# Variants of a minibinder against a spore coat protein U/FanG domain

The target is a bacterial spore coat protein U/FanG domain-containing protein.

Target sequence: MKKLLIANLCVAGLLSSAAWAGDTATVTVSATVVGTCQFNSNGTVGFTLDPSVGGNVTGTVSNPEFWCTKNASWTITDDLGLNEAGTQRNMKNAGTDLIPYSFGYTSTGTGEGKSTPITMNIAASVAEADYIDKPAGSYSDTVTLTIAP

Starting binder sequence: SKAKITIVAAIKVNEKQMADMFKALGKEVGVDLEPYFKNPTKKNLKKLRKIMKKHPSKRQELIQILKIQLETTPKKDKKLRKIIKKLLKALTQ

Folding the sequences together gives this model.
Amino acid sequence: MKKLLIANLCVAGLLSSAAWAGDTATVTVSATVVGTCQFNSNGTVGFTLDPSVGGNVTGTVSNPEFWCTKNASWTITDDLGLNEAGTQRNMKNAGTDLIPYSFGYTSTGTGEGKSTPITMNIAASVAEADYIDKPAGSYSDTVTLTIAP
Amino acid sequence: SKAKITIVAAIKVNEKQMADMFKALGKEVGVDLEPYFKNPTKKNLKKLRKIMKKHPSKRQELIQILKIQLETTPKKDKKLRKIIKKLLKALTQ
């Protein structure tokens, strides 16, 4: 009878003090989410130039899509195309004829995560004076965009 | 990461100028392309697709040029429109 009462008191005492004893080990788990950006698609700009109609022409754009890590800042830069003269972009025919064009886009922003792609807002145009007296045919250029966080 | 923007313009062309454009593009890809515009048979269109598969940038450029020229070709010009449509189908699968 007395031995059983002493054992019960020791067990009760141990239960009371266990809240602060620290009989646990911890495993530190860490991870890093990489800030990165990737284009999902290329893009296109088309101009239908008709000297019999005239006027300035706005390009028909198929915008590229990209994603960046959520909350990562991103910057898009480009190479001025393949046919630049100083800072002026040009389309070129198979010969030496050039058509100047304008090309602009939003170059900075914030990523929304891989599951929420962002579509660019490319705007491009050709002035009437720049195509009205040019030879008939096709003209082209290629602009290379680079995106980085 | 990089993306390419293909930029094309077309000033209206007739059928002869269209053939000349294919000849000029052929010099850039190393194979005369004029026959595929002039005679778009099933056999020729298969060959064109195989050639242009090796030149993806020029293939995309040609697709866009043909789309613009189709848009500007009058509906009454049924022969030229049919040729352009056949070429587009072959290039886009």

All structures and binding outcomes here are computer predictions, not measurements.

Trial 1. Ile65, in the binder's fourth helix, rests against target Ser138. What does p.Ile65Thr do? Prediction: The ranking is about the same, and the starting design remains the running best. Threonine keeps the contact and adds a hydrogen bond to Ser138, which may only repay the cost of taking its hydroxyl out of water.

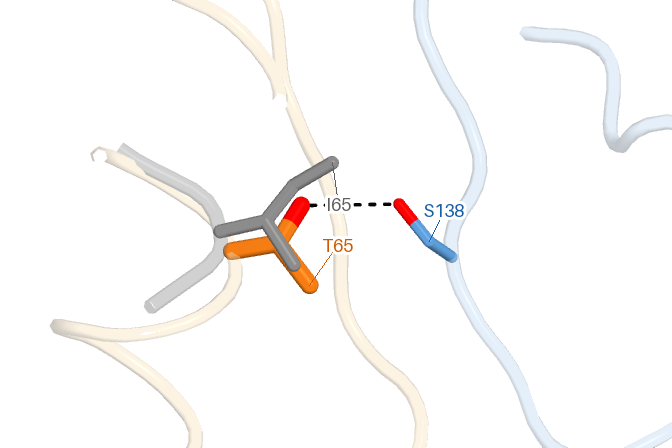
The p.Ile65Thr change beside target Ser138, with the old side chain gray, the new one orange and the target blue. Here and below, any dashes link polar atoms that lie close in one sampled model; only those that persist from model to model count as bonds in the text.

Trial 2. On the binder's strand, Ile7 sits among target residues including Val45, Phe47, Met91 and Phe103, while Ile11 meets Leu49, Pro51 and Tyr139, among others. How does p.Ile7Ser + p.Ile11His fare? Prediction: It ranks lower and is dropped. No reliable placement of the binder emerges, so its new contacts are unknown. Lost hydrophobic burial is a plausible cause, at either position or both.

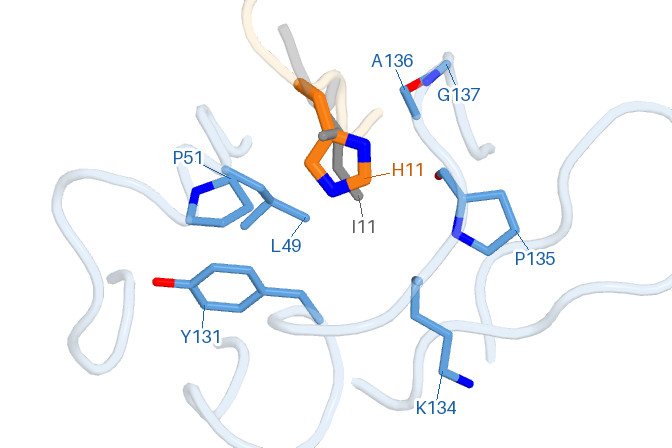
The p.Ile11His change, with target Leu49, Pro51, Tyr131 and Lys134 through Gly137.

Trial 3. What if p.Ile65Val shortens the binder's helix residue that touches target Ser138? Prediction: The variant comes out about level, and the running best stands. Valine still meets Ser138, although binder Met21 loses that residue and binder Ile68 loses target Gly46. Position 65 seems to tolerate both of these smaller branched side chains.

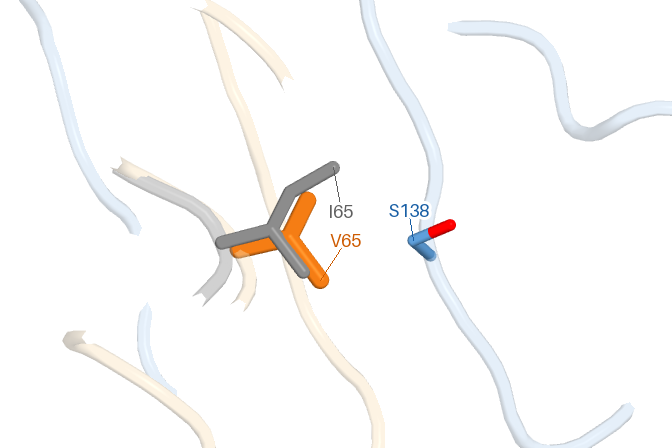
The p.Ile65Val change next to target Ser138.

Trial 4. Val13, in the loop after the binder's strand, lies against target Ala136 and Gly137. Where does p.Val13Met rank? Prediction: It ranks far higher and becomes the running best. Methionine touches the same residues, while binder Met21 loses contact with target Ser138. A longer, flexible side chain may fit this target loop more closely, but the contacts do not explain so large a gain.

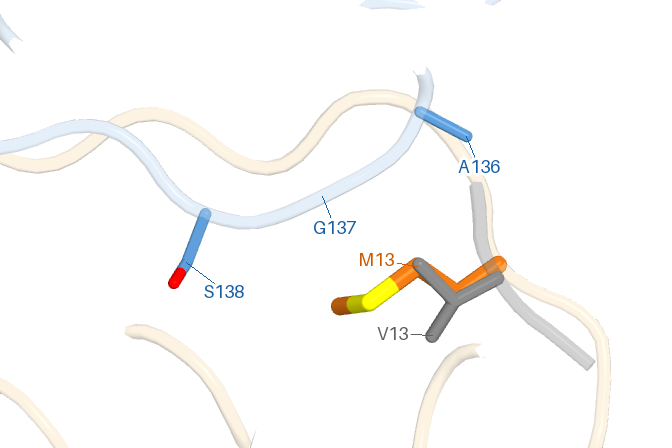
The p.Val13Met change, with target Ala136, Gly137 and Ser138.

Trial 5. The binder's strand residue Ile5 fills a pocket that includes target Pro64, Phe103, Ile122 and Leu145, and its Ala10 pairs through the backbone with target Phe47 and Leu49. What follows from p.Ile5Met + p.Ala10Arg? Prediction: The predicted effect is strongly negative, and neither change is kept. Both positions retain their contacts, and Met5 also leans on target Val143. However, binder Ile7 loses target Phe47 and binder Met13 loses target Ala136, suggesting that one or both changes unsettle the strand.

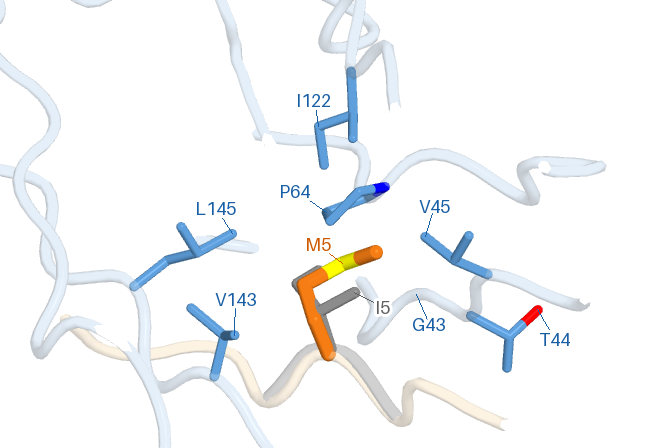
The p.Ile5Met change among target Pro64, Ile122, Val143 and Leu145.

Trial 6. Binder Ile5 occupies that same pocket, and Ala9, further along the strand, touches target Phe47, Leu49 and Met91. Does p.Ile5Leu + p.Ala9Leu help or hurt? Prediction: It comes out far behind and is set aside. Leu9 additionally reaches target Ile99, Val126 and Tyr139, but Leu5 trades Pro64 and Leu145 for Val45 and Val143, and binder Ile7 loses target Phe47 and Phe103. Both replacements are hydrophobic, so shape probably matters in this groove too.

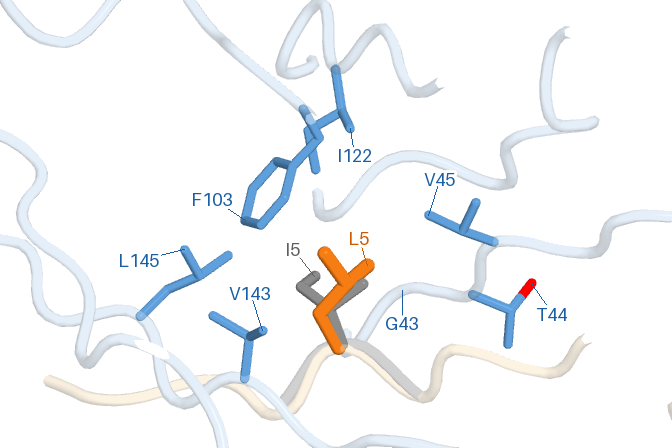
The p.Ile5Leu change among target Val45, Phe103, Ile122, Val143 and Leu145.

Trial 7. Lys2 on the binder's strand touches target Thr144 and hydrogen-bonds to Thr146, while Glu71 in its fourth helix hydrogen-bonds to target Thr48. What is the effect of p.Lys2Tyr + p.Glu71His? Prediction: The predicted effect is roughly neutral, leaving the running best in place. Tyr2 keeps only the Thr144 contact, and His71 has no lasting partner on the target. The lost hydrogen bonds may be worth little because water can replace them.

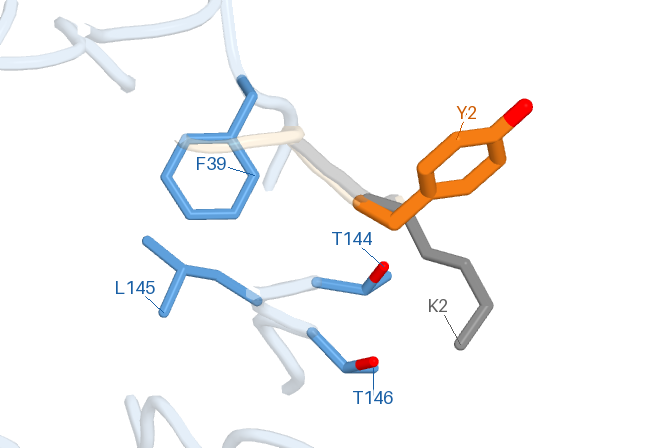
The p.Lys2Tyr change, with target Phe39, Thr144, Leu145 and Thr146.

Trial 8. Gln64, in the binder's fourth helix, only grazes target Thr44. How does p.Gln64Leu compare? Prediction: It is a far better predicted binder and becomes the running best. Leucine settles against Thr44, plausibly covering the threonine's methyl group with nonpolar surface. The gain comes despite losses elsewhere, including a salt bridge between binder Lys12 and target Asp50.

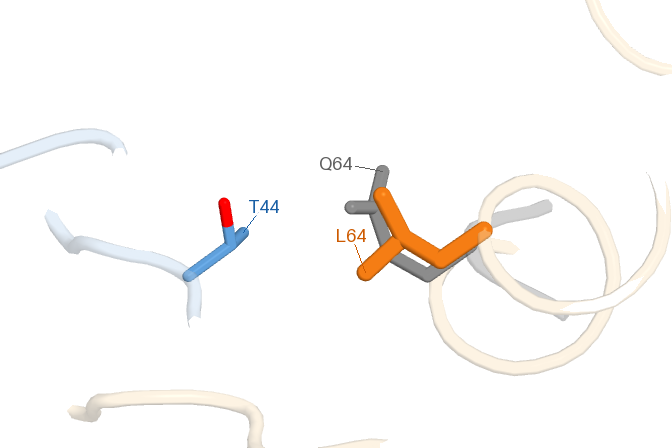
The p.Gln64Leu change beside target Thr44.

Trial 9. On the same binder helix, Glu61 hydrogen-bonds to target Ser140. What happens with p.Glu61Thr? Prediction: The variant ranks lower, so Glu61 stays. Threonine hardly reaches Ser140 and is probably too short to maintain the bond. A hydrogen bond gained between binder Glu71 and target Thr48 does not make up the difference.

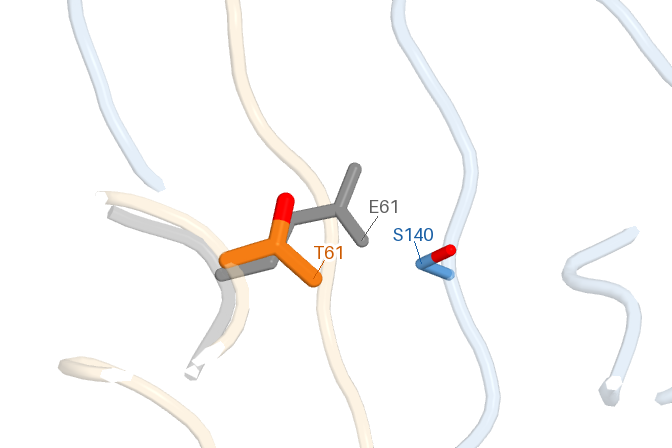
The p.Glu61Thr change beside target Ser140.

Trial 10. Met21 in the binder's first helix and Ile65 in its fourth both touch target Ser138. Where does p.Met21Tyr + p.Ile65Thr land? Prediction: It comes out ahead, and both changes enter the running best. Both new residues meet Ser138, with Thr65 hydrogen-bonding to it. Among other shifts, binder Glu61 nestles against target Ser140 and binder Glu71 bonds to target Thr48. Thr65 alone was neutral in trial 1, which hints at a role for tyrosine or the combination, but Tyr21 is not tested separately.

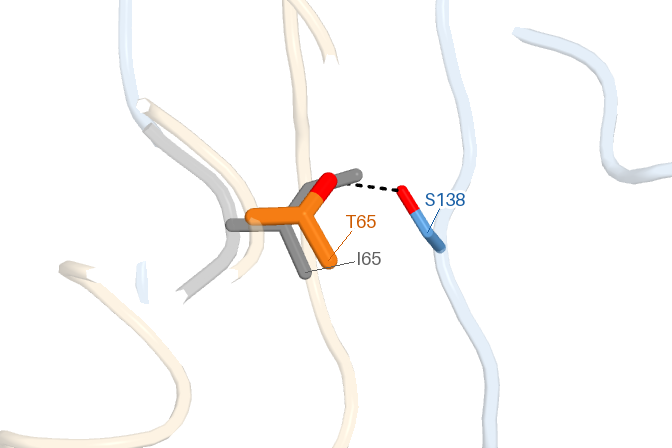
The p.Ile65Thr change, shown with target Ser138.

Trial 11. The binder's strand residue Ile7 is surrounded by target residues including Val45, Phe47, Tyr101 and Phe103, while its loop residue Lys12 brushes target Leu49 and Ala136. What does p.Ile7Arg + p.Lys12Leu bring? Prediction: This is a far poorer predicted binder, and it is discarded. Arg7 hydrogen-bonds to Tyr101 but loses Phe47, and Leu12 remains at the margin. Burying a charge in a largely nonpolar pocket is the likely cost, though the pair does not isolate it.

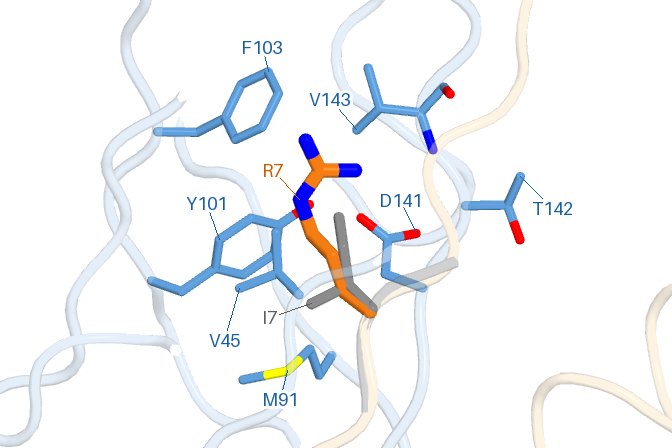
The p.Ile7Arg change among target Val45, Met91, Tyr101, Phe103 and Val143.

Trial 12. Leu64 on the binder's fourth helix lies against target Thr44. How does the design respond to p.Leu64Arg? Prediction: It ranks far lower, and leucine is retained. Arginine still touches Thr44, but binder Gln60 no longer does, and contacts shift along the strand, where binder Ile7 loses target Phe103. Together with trial 8, this suggests that the site prefers a nonpolar side chain to a polar or charged one.

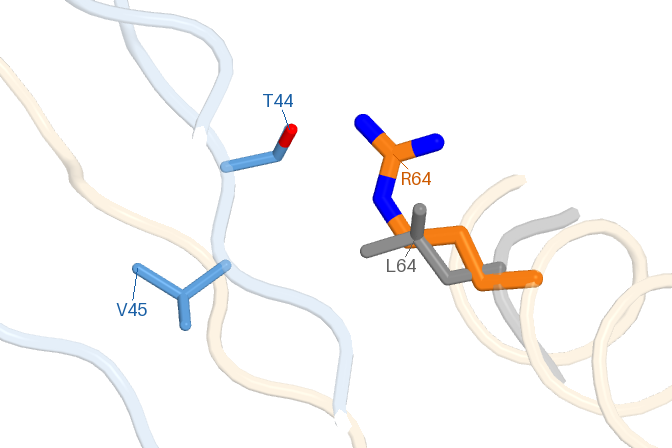
The p.Leu64Arg change, with target Thr44 and Val45.

Trial 13. Thr6 on the binder's strand makes backbone hydrogen bonds with target Gly43 and Val45, and Thr72 in its fourth helix skims target Thr48. What comes of p.Thr6Val + p.Thr72Leu? Prediction: The predicted effect is positive, and both changes are carried forward. Val6 preserves the backbone pairing, while Leu72 rests on target Thr48 and Asp50. Valine suits a strand and leucine has more reach, so either or both could account for the gain.

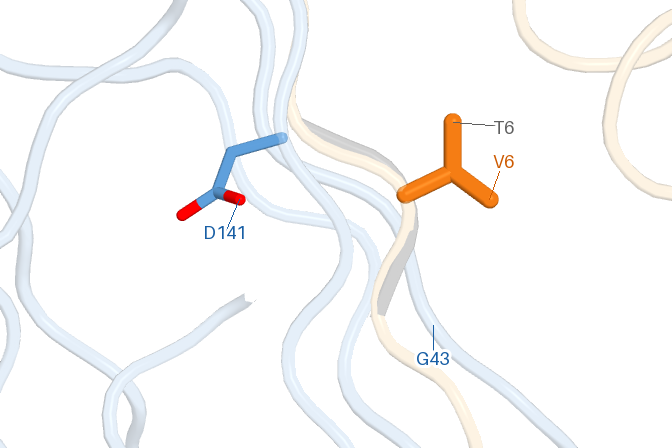
The p.Thr6Val change, with target Gly43 and Asp141.

Trial 14. Val8 on the binder's strand pairs with the backbone of target Val45 and Phe47. Does p.Val8His move the ranking? Prediction: The variant comes out far behind, so Val8 stays. Histidine keeps the pairing and adds a hydrogen bond to the backbone of target Tyr139. Other strand contacts appear too, but binder Gln60 and Glu61 lose target Thr44 and Ser140, respectively. The larger ring may push the fourth helix away from the target.

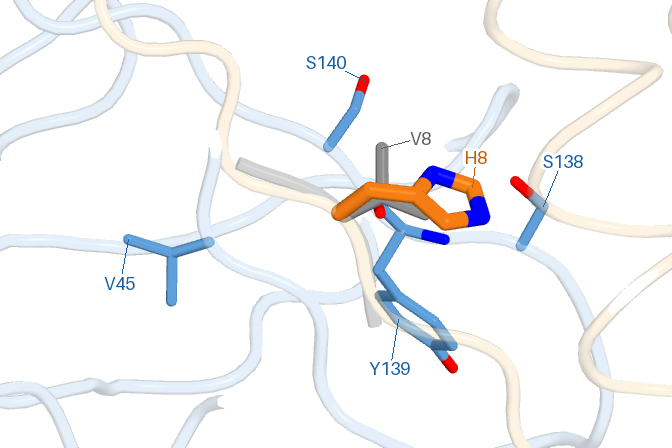
The p.Val8His change, with target Val45, Ser138, Tyr139 and Ser140.

Trial 15. From the binder's strand, Ile5 reaches target Pro64, Phe103, Ile122 and Leu145, and from its fourth helix, Leu64 covers target Thr44. How does p.Ile5Lys + p.Leu64Gln rank? Prediction: It ranks far lower, and the running best is unchanged. Lys5 hydrogen-bonds to the target backbone at Thr44 and Ser62 but loses Pro64 and Leu145, while Gln64 still touches Thr44. Both may contribute: lysine brings charge into a hydrophobic pocket, and glutamine reverses the change from trial 8.

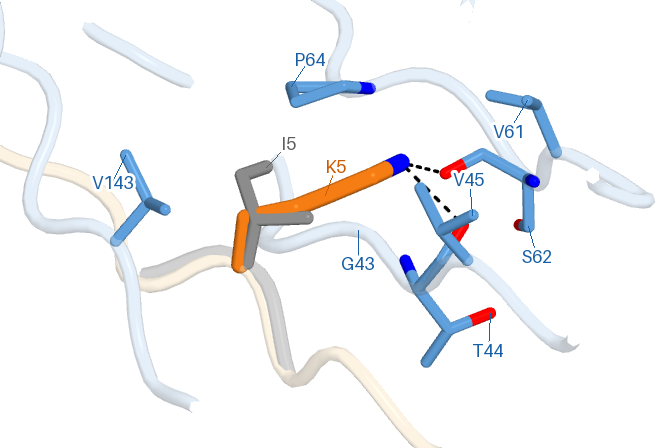
The p.Ile5Lys change among target Thr44, Val45, Ser62, Pro64 and Val143.

Trial 16. On the binder's strand, Ala3 touches target Phe39, and Ala9 meets target Phe47, Leu49 and Met91. What does p.Ala3Thr + p.Ala9Leu do? Prediction: It gives a poorer predicted binder and is not kept. The binder sits differently, with Thr3 pairing to the backbone of target Ile147 instead of Leu145, and Leu9 to Asp141 instead of Tyr139. Leu9 now occupies the pocket that held binder Ile7. The strand appears to slip by two residues, perhaps because one or both alanine sites accept extra bulk poorly.

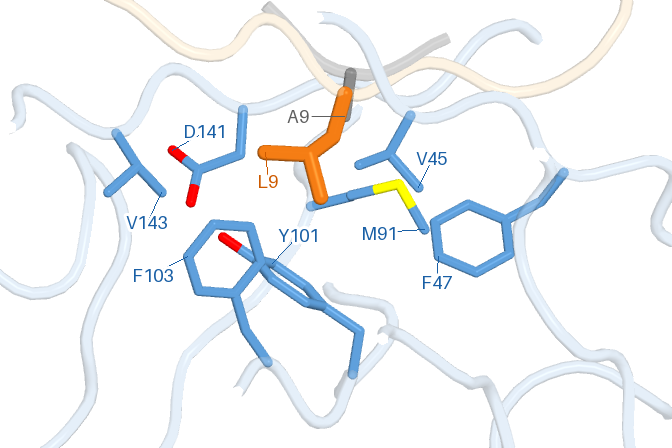
The p.Ala9Leu change, with the old binder laid onto the new pose, among target Val45, Phe47, Met91, Tyr101 and Phe103.

The best design overall comes from trial 13. It carries p.Thr6Val + p.Val13Met + p.Met21Tyr + p.Gln64Leu + p.Ile65Thr + p.Thr72Leu, ranks far higher than the start, and has a confidently predicted interface.

Final binder sequence: SKAKIVIVAAIKMNEKQMADYFKALGKEVGVDLEPYFKNPTKKNLKKLRKIMKKHPSKRQELILTLKIQLELTPKKDKKLRKIIKKLLKALTQ

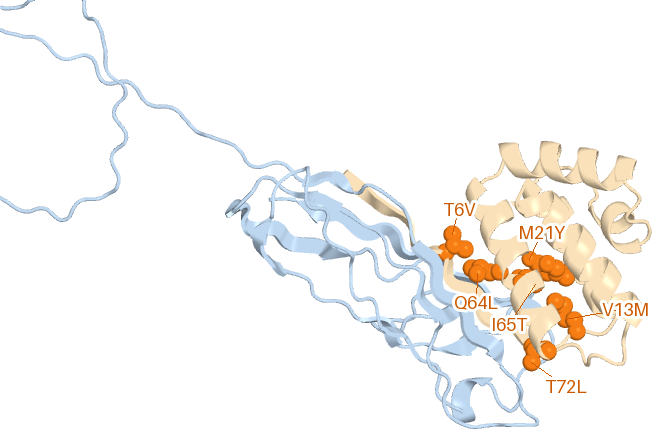
The whole final complex, with the target pale blue, the binder pale orange and side chains that differ from the start as orange spheres.

What, then, does this target want from a binder? The predictions favor a strand that pairs through its backbone with target strands on both sides and points Ala3, Ile5, Ile7, Ala9 and Ile11 into the hydrophobic groove between them. Every variant that alters this pattern of small and branched nonpolar side chains ranks lower, although each carries two changes. Between these anchors, valine is much preferred to histidine at binder position 8.

Around the strand, the clearest predicted gains come from binder Met13 against target Ala136 and Gly137, and binder Leu64 against target Thr44. Binder position 61 favors glutamate, which can hydrogen-bond to target Ser140, over the shorter threonine. The binder's Tyr21 with Thr65, and Val6 with Leu72, are favored as pairs, while positions 2, 65 and 71 appear tolerant.

The predictions argue against charged or polar residues in the groove, extra bulk at its alanines, and glutamine or arginine at binder position 64. Here they tend to reward well-fitted nonpolar contact more than an added hydrogen bond.